A cysteine, the only one at the site, lies among leucines and polar side chains on this target, a DNA-binding protein from Coriobacteriia (possibly just one domain of it). The binder is a 94-residue minibinder.

Target: MNLFTSDSYRLLCLLANLQTDTLDGKRVRESQQEIAELFHVSKGKLNPLMQSLVASGCIRKYRARSGYTVTDLGARVVEHIAQLEALAHASTESES

Starting binder: SEEEEIEKLIKELEELLKKMRKIKKKIAKYGNGENLAFQFKIFVYKSERDVNRLVSSSSKSSKKEKIRELRILLRQMKSDFEKYLQLYEAIKSQ

Predicted starting complex, target first:
């Protein structure tokens, strides 16, 4: 279950939940400071995690507008992990 | 009336937020750092933000459009909350 508890995955889930609809698609409107506060880390600790998600293609930063968006790949990662987590819980329920 | 329907929907959203805040407190007691507890905390934050934005929305929107948006938000929040409740109960019973 290490995949479900990684900081990068938890951050990706947070960003996916925060997205709102805009004229240009979905965007995370919260600032990096606001995201850091929600994630309970400093901006300095947040930045490497954000860069890792950008590098992996799970989020993208808009150049002409502030904010991030979760890419199609990022959304599929969140979706697949949620499915695996649900399956794992179903297996542990049968042990009772 | 449309005004009565808006007030009814806002009350339902506020009651749902109240229930969600209670569950948030319960999850916090069972485990810090748990992925579910963290995800639920963010869900409560997003839900409060979205309710506040919609309730405070500009009068430029028609009352019919505000009713439509309130109904959509309420349906989405109920659906998501139920999914989190199922996961929470599964973990709690372990």
């Amino acid at each position: 279950m290490n995949l479900f508890t990684s900081d990068s995955y938890r951050l990706l889930c947070l960003l996916a939940n925060l997205q709102t609809d805009t004229l240009d698609g979905k965007r995370v409107r919260e600032s990096q400071q606001e995201i850091a506060e929600l994630f309970h880390v400093s901006k300095g600790k947040l930045n490497p995690l954000m860069q890792s998600l950008v590098a992996s293609g799970c989020i993208r930063k808009y150049r002409a507008r502030s904010g991030y968006t979760v890419t199609d790949l990022g959304a599929r990662v969140v979706e697949h992990i949620a499915q695996l987590e649900a399956l794992a819980h179903a297996s542990t329920e049968s042990e009772s | 009336s449309e005004e009565e329907e808006i007030e009814k929907l806002i009350k339902e959203l506020e009651e749902l937020l109240k229930k969600m805040r209670k569950i948030k407190k319960k999850i916090a007691k069972y485990g810090n750092g748990e992925n579910l507890a963290f995800q639920f905390k963010i869900f409560v934050y997003k839900s409060e933000r979205d309710v506040n934005r919609l309730v405070s929305s500009s009068s430029k929107s028609s009352k019919k459009e505000k009713i439509r948006e309130l109904r959509i938000l309420l349906r989405q929040m109920k659906s998501d909350f139920e999914k989190y409740l199922q996961l929470y109960e599964a973990i709690k019973s372990q």

Every structure and outcome here is computed; none comes from the bench. Each step is compared with the template, the best design so far. The first template has no reliably predicted placement on the target.

## Step 1

Could Y45→R/Q94→A tighten the binder's predicted hold?

Result: No, a looser hold is predicted. The changes fall in helix 2 and at the chain's end. Neither design docks convincingly, so contacts cannot explain the drop.

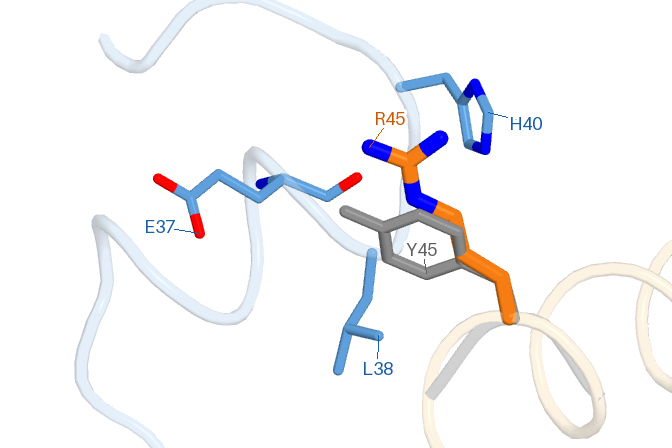
Y45→R near target E37, L38 and H40, the old binder overlaid on the new pose, with the old side chain gray, the new orange and target residues blue. Each close-up shows one of several predicted models, with close polar atoms joined by dashes; only those that persist from model to model count as bonds in the text.

## Step 2

Claim: N35→H/I42→V makes a better predicted binder. Agree or disagree?

Result: Disagree; it comes out about equal. In helix 2, V42 rests against target L14, while H35 finds no lasting partner. Neither change is kept.

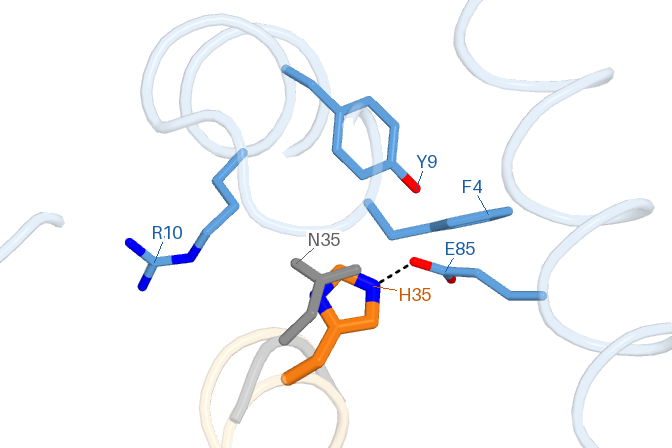
N35→H with target F4, Y9, R10 and E85.

## Step 3

Can I order K46→V/S56→D without expecting to lose binding?

Result: Yes, predicted binding improves, and both changes enter the template. The binder now docks, with V46 in helix 2 against target L18 and loop residue D56 making no stable contact. Valine plausibly suits a leucine neighbour better than charged lysine, though neither change is tested alone.

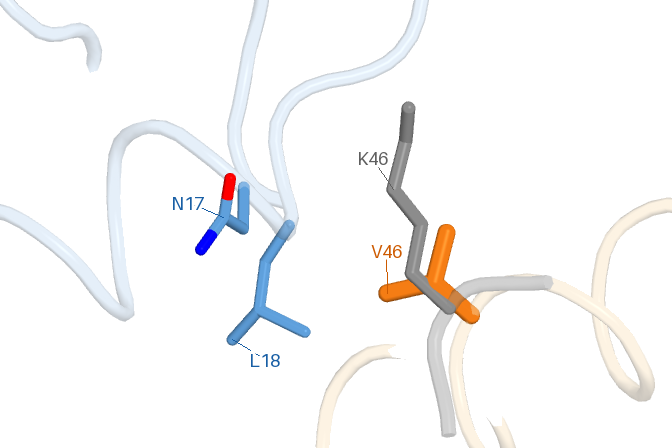
K46→V with target N17 and L18.

## Step 4

Could K41→L/R49→Q give a tighter modelled hold?

Result: No, a far looser one is predicted, with no dependable pose. Template K41 hydrogen-bonds to target H40 and the L38 backbone. Its helix 2 neighbour R49 bonds to the target's L18 backbone and forms a salt bridge with E30. Leucine cannot make such bonds, and glutamine lacks the charge.

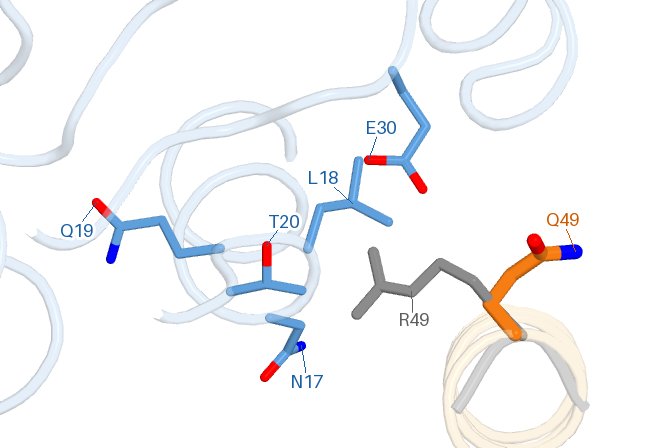
R49→Q, overlaid on the earlier pose, with target N17, L18, Q19, T20 and E30.

## Step 5

Claim: A28→I/N35→E beats the template in predicted binding. Agree or disagree?

Result: Disagree; they are about level, so the template stays. Position 28, in helix 1, engages the target in neither form. Unlike N35, E35 forms a salt bridge with target R10, but without evident benefit.

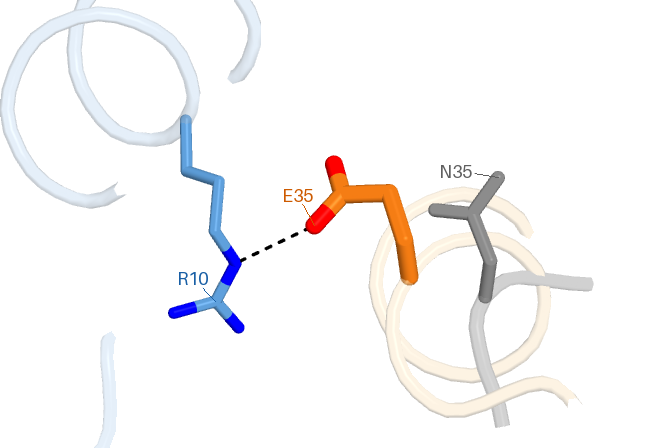
N35→E with target R10.

## Step 6

Can I order V46→A and expect to keep binding?

Result: Yes, binding is predicted to improve, and A46 is kept. Valine lies against target L18, whereas alanine only grazes N17. Binder Q39 gains packing on target C13, while binder K41 loses its backbone bond to L38. The smaller side chain may let helix 2 settle better.

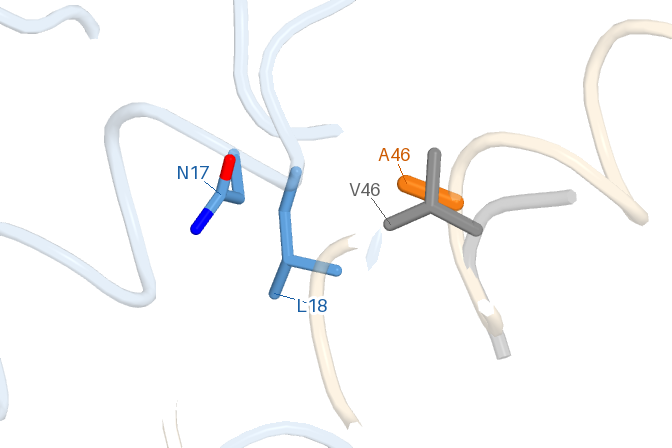
V46→A with target N17 and L18.

## Step 7

Could I42→R/Y45→M strengthen the computed hold?

Result: No, it becomes far looser, and the modelled pose is unreliable. Template I42 nestles among target L14, N17, L18 and L38, while Y45 covers L18 and L38 and hydrogen-bonds to E30. Putting a charge among leucines is probably costly, but losing the tyrosine may also matter.

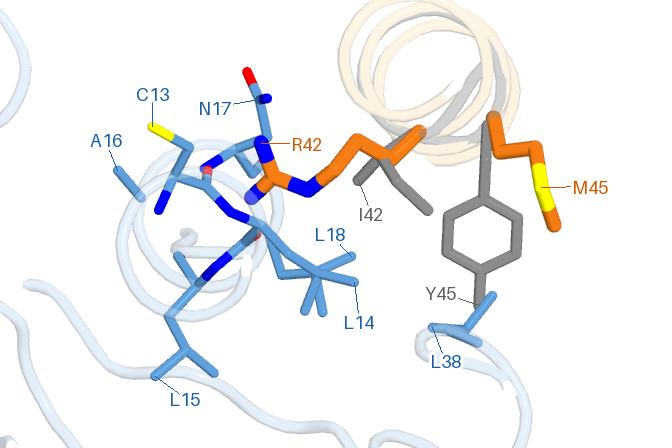
I42→R/Y45→M, overlaid on the earlier pose, with target C13, L14, N17, L18 and L38.

## Step 8

Claim: F38→M/Q39→N improves predicted binding. Agree or disagree?

Result: Disagree; predicted binding is worse. In helix 2, binder F38 contacts target R10, L14 and F39, but methionine retains only F39. Binder Q39 bonds to the target backbone at R10 and L14, whereas the shorter asparagine merely brushes C13 and N17. Either loss could be responsible.

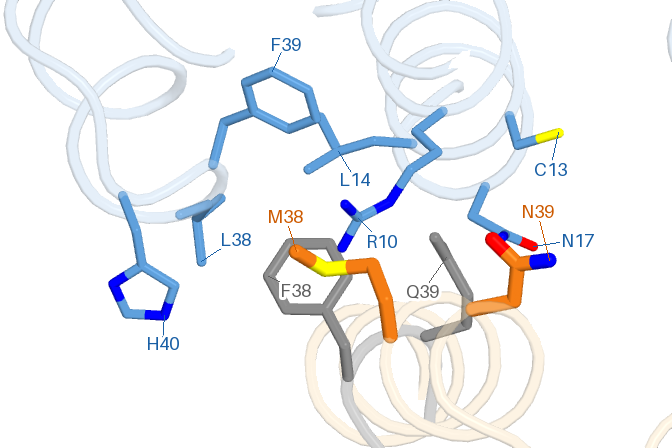
F38→M/Q39→N with target R10, C13, L14, N17 and F39.

## Step 9

Can I order Q39→E without worrying about predicted binding?

Result: No, it likely drops sharply, and the docking becomes uncertain. Binder Q39 lies on target C13 and bonds to the R10 and L14 backbone. Glutamate has nearly the same shape but cannot donate hydrogen bonds to backbone carbonyls, and probably brings an unpaired charge into the interface.

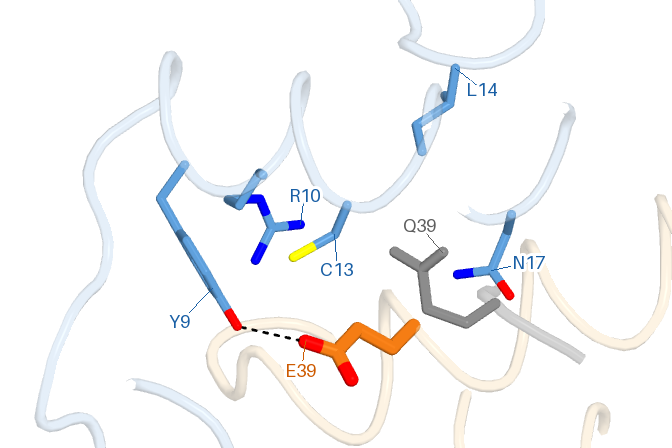
Q39→E with target Y9, R10, C13, L14 and N17.

## Step 10

Could K41→N tighten the predicted hold?

Result: No, the modelled hold stays similar, and K41 remains. Asparagine loses the bond to target H40, while binder Q39 gains one to N17 and binder Q94 meets A90. The H40 bond looks dispensable, which casts suspicion on R49→Q in step 4.

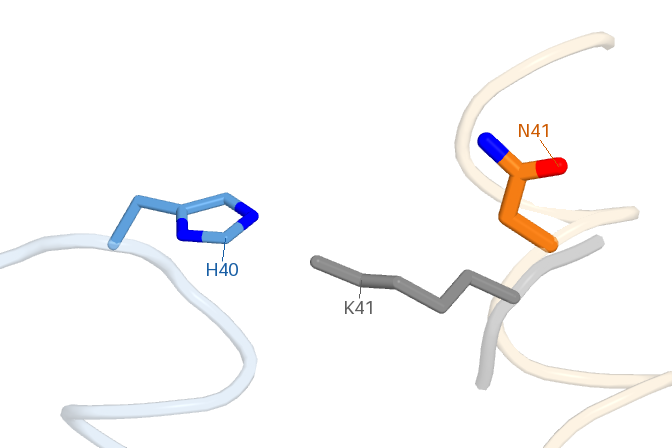
K41→N with target H40.

## Step 11

Claim: R53→Y/V55→A is predicted to outdo the template. Agree or disagree?

Result: Agree, and both helix 2 changes are kept. Binder R53 bonds to target T20 but sits near the like-charged R29. Tyrosine packs against target L23 instead, perhaps relieving repulsion, while position 55 stays out of contact. Binder Q39 and Q76 gain bonds to target N17 and D21 respectively, and K41 releases H40.

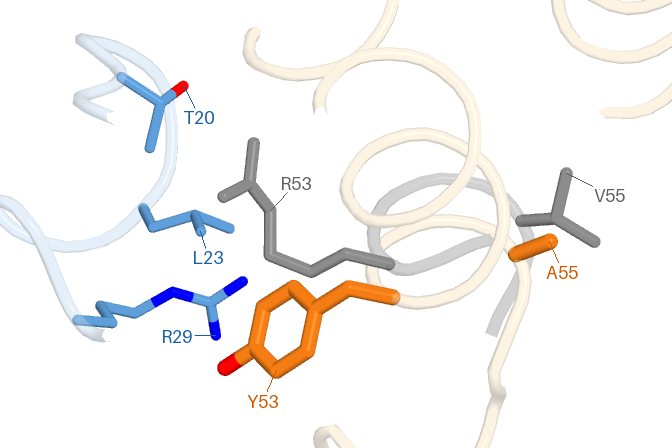
R53→Y with target T20, L23 and R29.

## Step 12

Can I order F43→N/R49→L with no expected loss of binding?

Result: No, a steep drop is predicted, with no trustworthy pose. Binder F43, in helix 2, only skims target N17. Binder R49 ties down the target's L18 backbone and E30, which leucine cannot do, making that change the likelier cause.

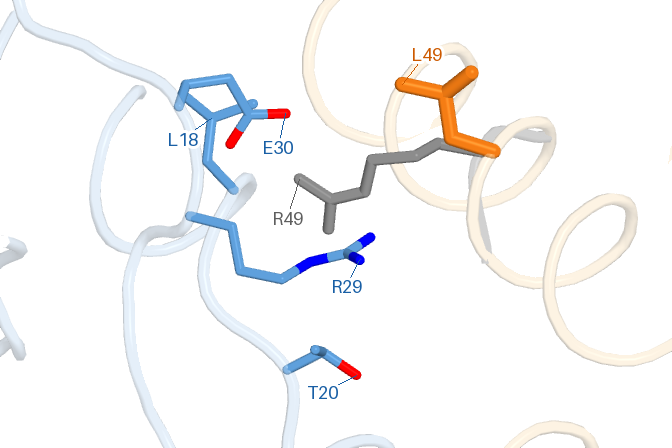
R49→L, overlaid on the earlier pose, with target L18, T20, R29 and E30.

## Step 13

Could A46→V give this template a tighter predicted hold?

Result: No, the computed hold is far looser. Alanine now rests on target L18, and valine touches both L18 and N17. Binder K41 regains target H40, but binder Q39 loses its contacts with R10, C13 and L14. Though it beats lysine in step 3's pairing, valine seems bulky enough to push Q39 out of place.

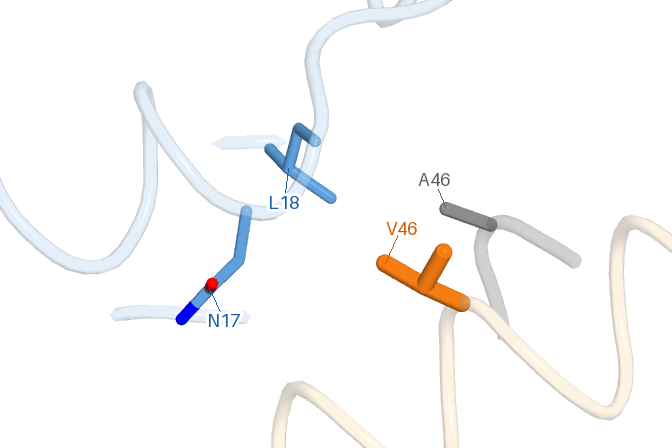
A46→V with target N17 and L18.

## Step 14

Claim: F43→K/L73→V makes a better modelled binder. Agree or disagree?

Result: Agree, predicted binding improves, and both are adopted. K43 packs against target N17 and bonds to its backbone, which phenylalanine's ring cannot do. In helix 3, light contact at position 73 shifts from target T22 to T20 and D21. Binder E65 and I72 gain packing on target L23 and D21 respectively, while Q76 loses its D21 bond. Either change may contribute.

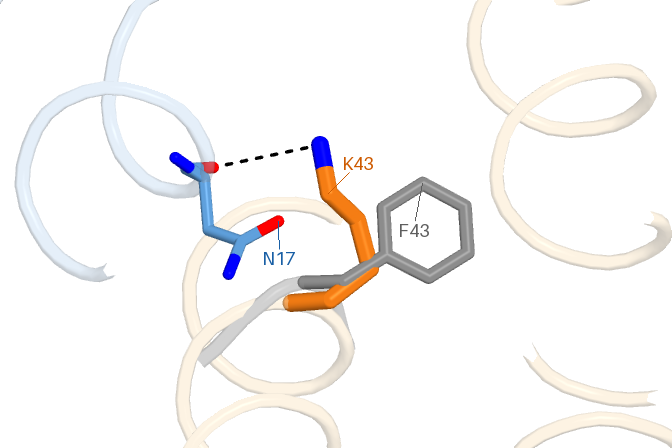
F43→K with target N17.

## Step 15

Can I order R49→Y/R68→I and expect binding to last?

Result: No, predicted binding falls steeply, leaving no credible pose. Template R49 links the target's L18 backbone, T20 and E30, while R68 in helix 3 leans on target L23. Tyrosine cannot replace the salt bridge, a probable cause, though R68→I may share the blame.

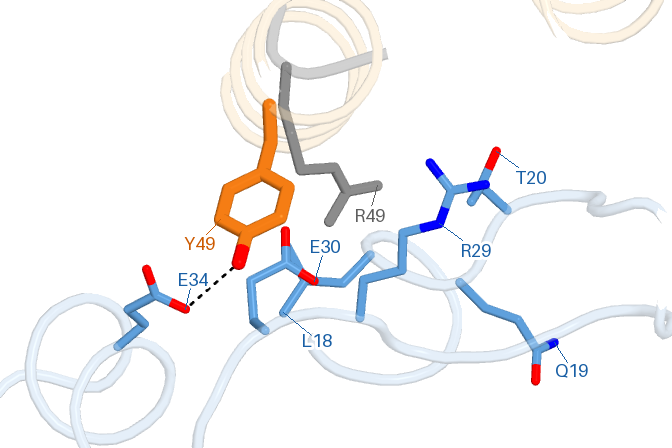
R49→Y with target L18, T20, R29 and E30.

## Step 16

Could D50→Y/S93→N firm up the predicted hold?

Result: No, it is predicted to loosen greatly. In helix 2, D50 hydrogen-bonds to target T20, whereas tyrosine lies against T22 and R29. Position 93, in helix 3, loses a faint touch on target E93. Binder F38 parts from target F39, and binder Q39 loses its R10 and L14 bonds, suggesting that the large ring displaces helix 2.

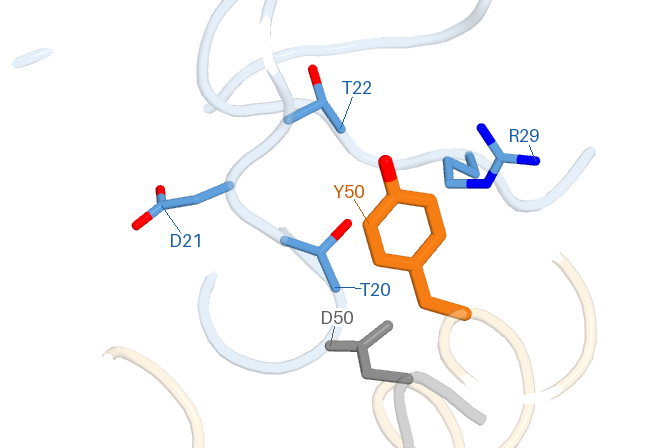
D50→Y with target T20, D21, T22 and R29.

## Step 17

Claim: N35→Y/K43→N binds better in prediction. Agree or disagree?

Result: Agree, and both are kept. Binder N35 hardly reaches target Y9 and R10, but tyrosine spreads over C13, I81 and E85. N43 still packs and hydrogen-bonds at target N17. Binder L87 gains packing on target A86, and Q94 bonds to the H89 backbone. The ring's broad contact may explain the gain, though the changes are not separated.

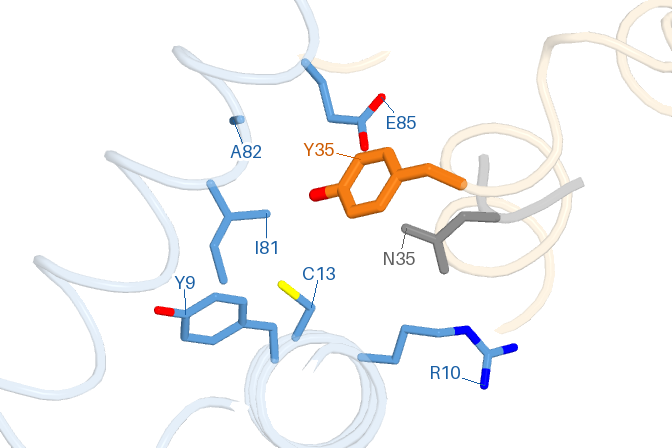
N35→Y with target Y9, R10, C13, I81 and E85.

## What the target wants

Step 17 gives the best design, confidently docked and predicted to bind far better than the start.

Final binder: SEEEEIEKLIKELEELLKKMRKIKKKIAKYGNGEYLAFQFKINVYASERDVNYLADSSSKSSKKEKIRELRIVLRQMKSDFEKYLQLYEAIKSQ

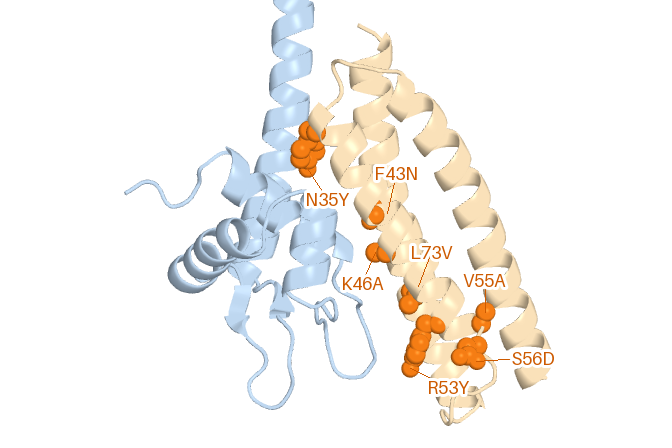
The final complex, target pale blue and binder pale orange, with side chains that differ from the start as orange spheres.

The predictions favor a binder led by helix 2, with hydrophobic F38, I42 and Y45 covering the target's L14, L18 and L38, and a small alanine at 46. Binder position 39 needs glutamine's reach and neutral amide for the target backbone. Binder R49 appears important for target E30, and D50 for T20, although neither is changed alone. The binder also does well with an aromatic ring at 35 and a hydrogen-bonding side chain at 43. Its helix 3 adds contacts along the target's Q19–L23 loop and E79–E93 stretch.

The predictions argue most directly against glutamate at binder position 39 and valine in place of A46. Paired changes also warn against a charge at 42, a bulky ring at 50 and giving up the arginine at 49.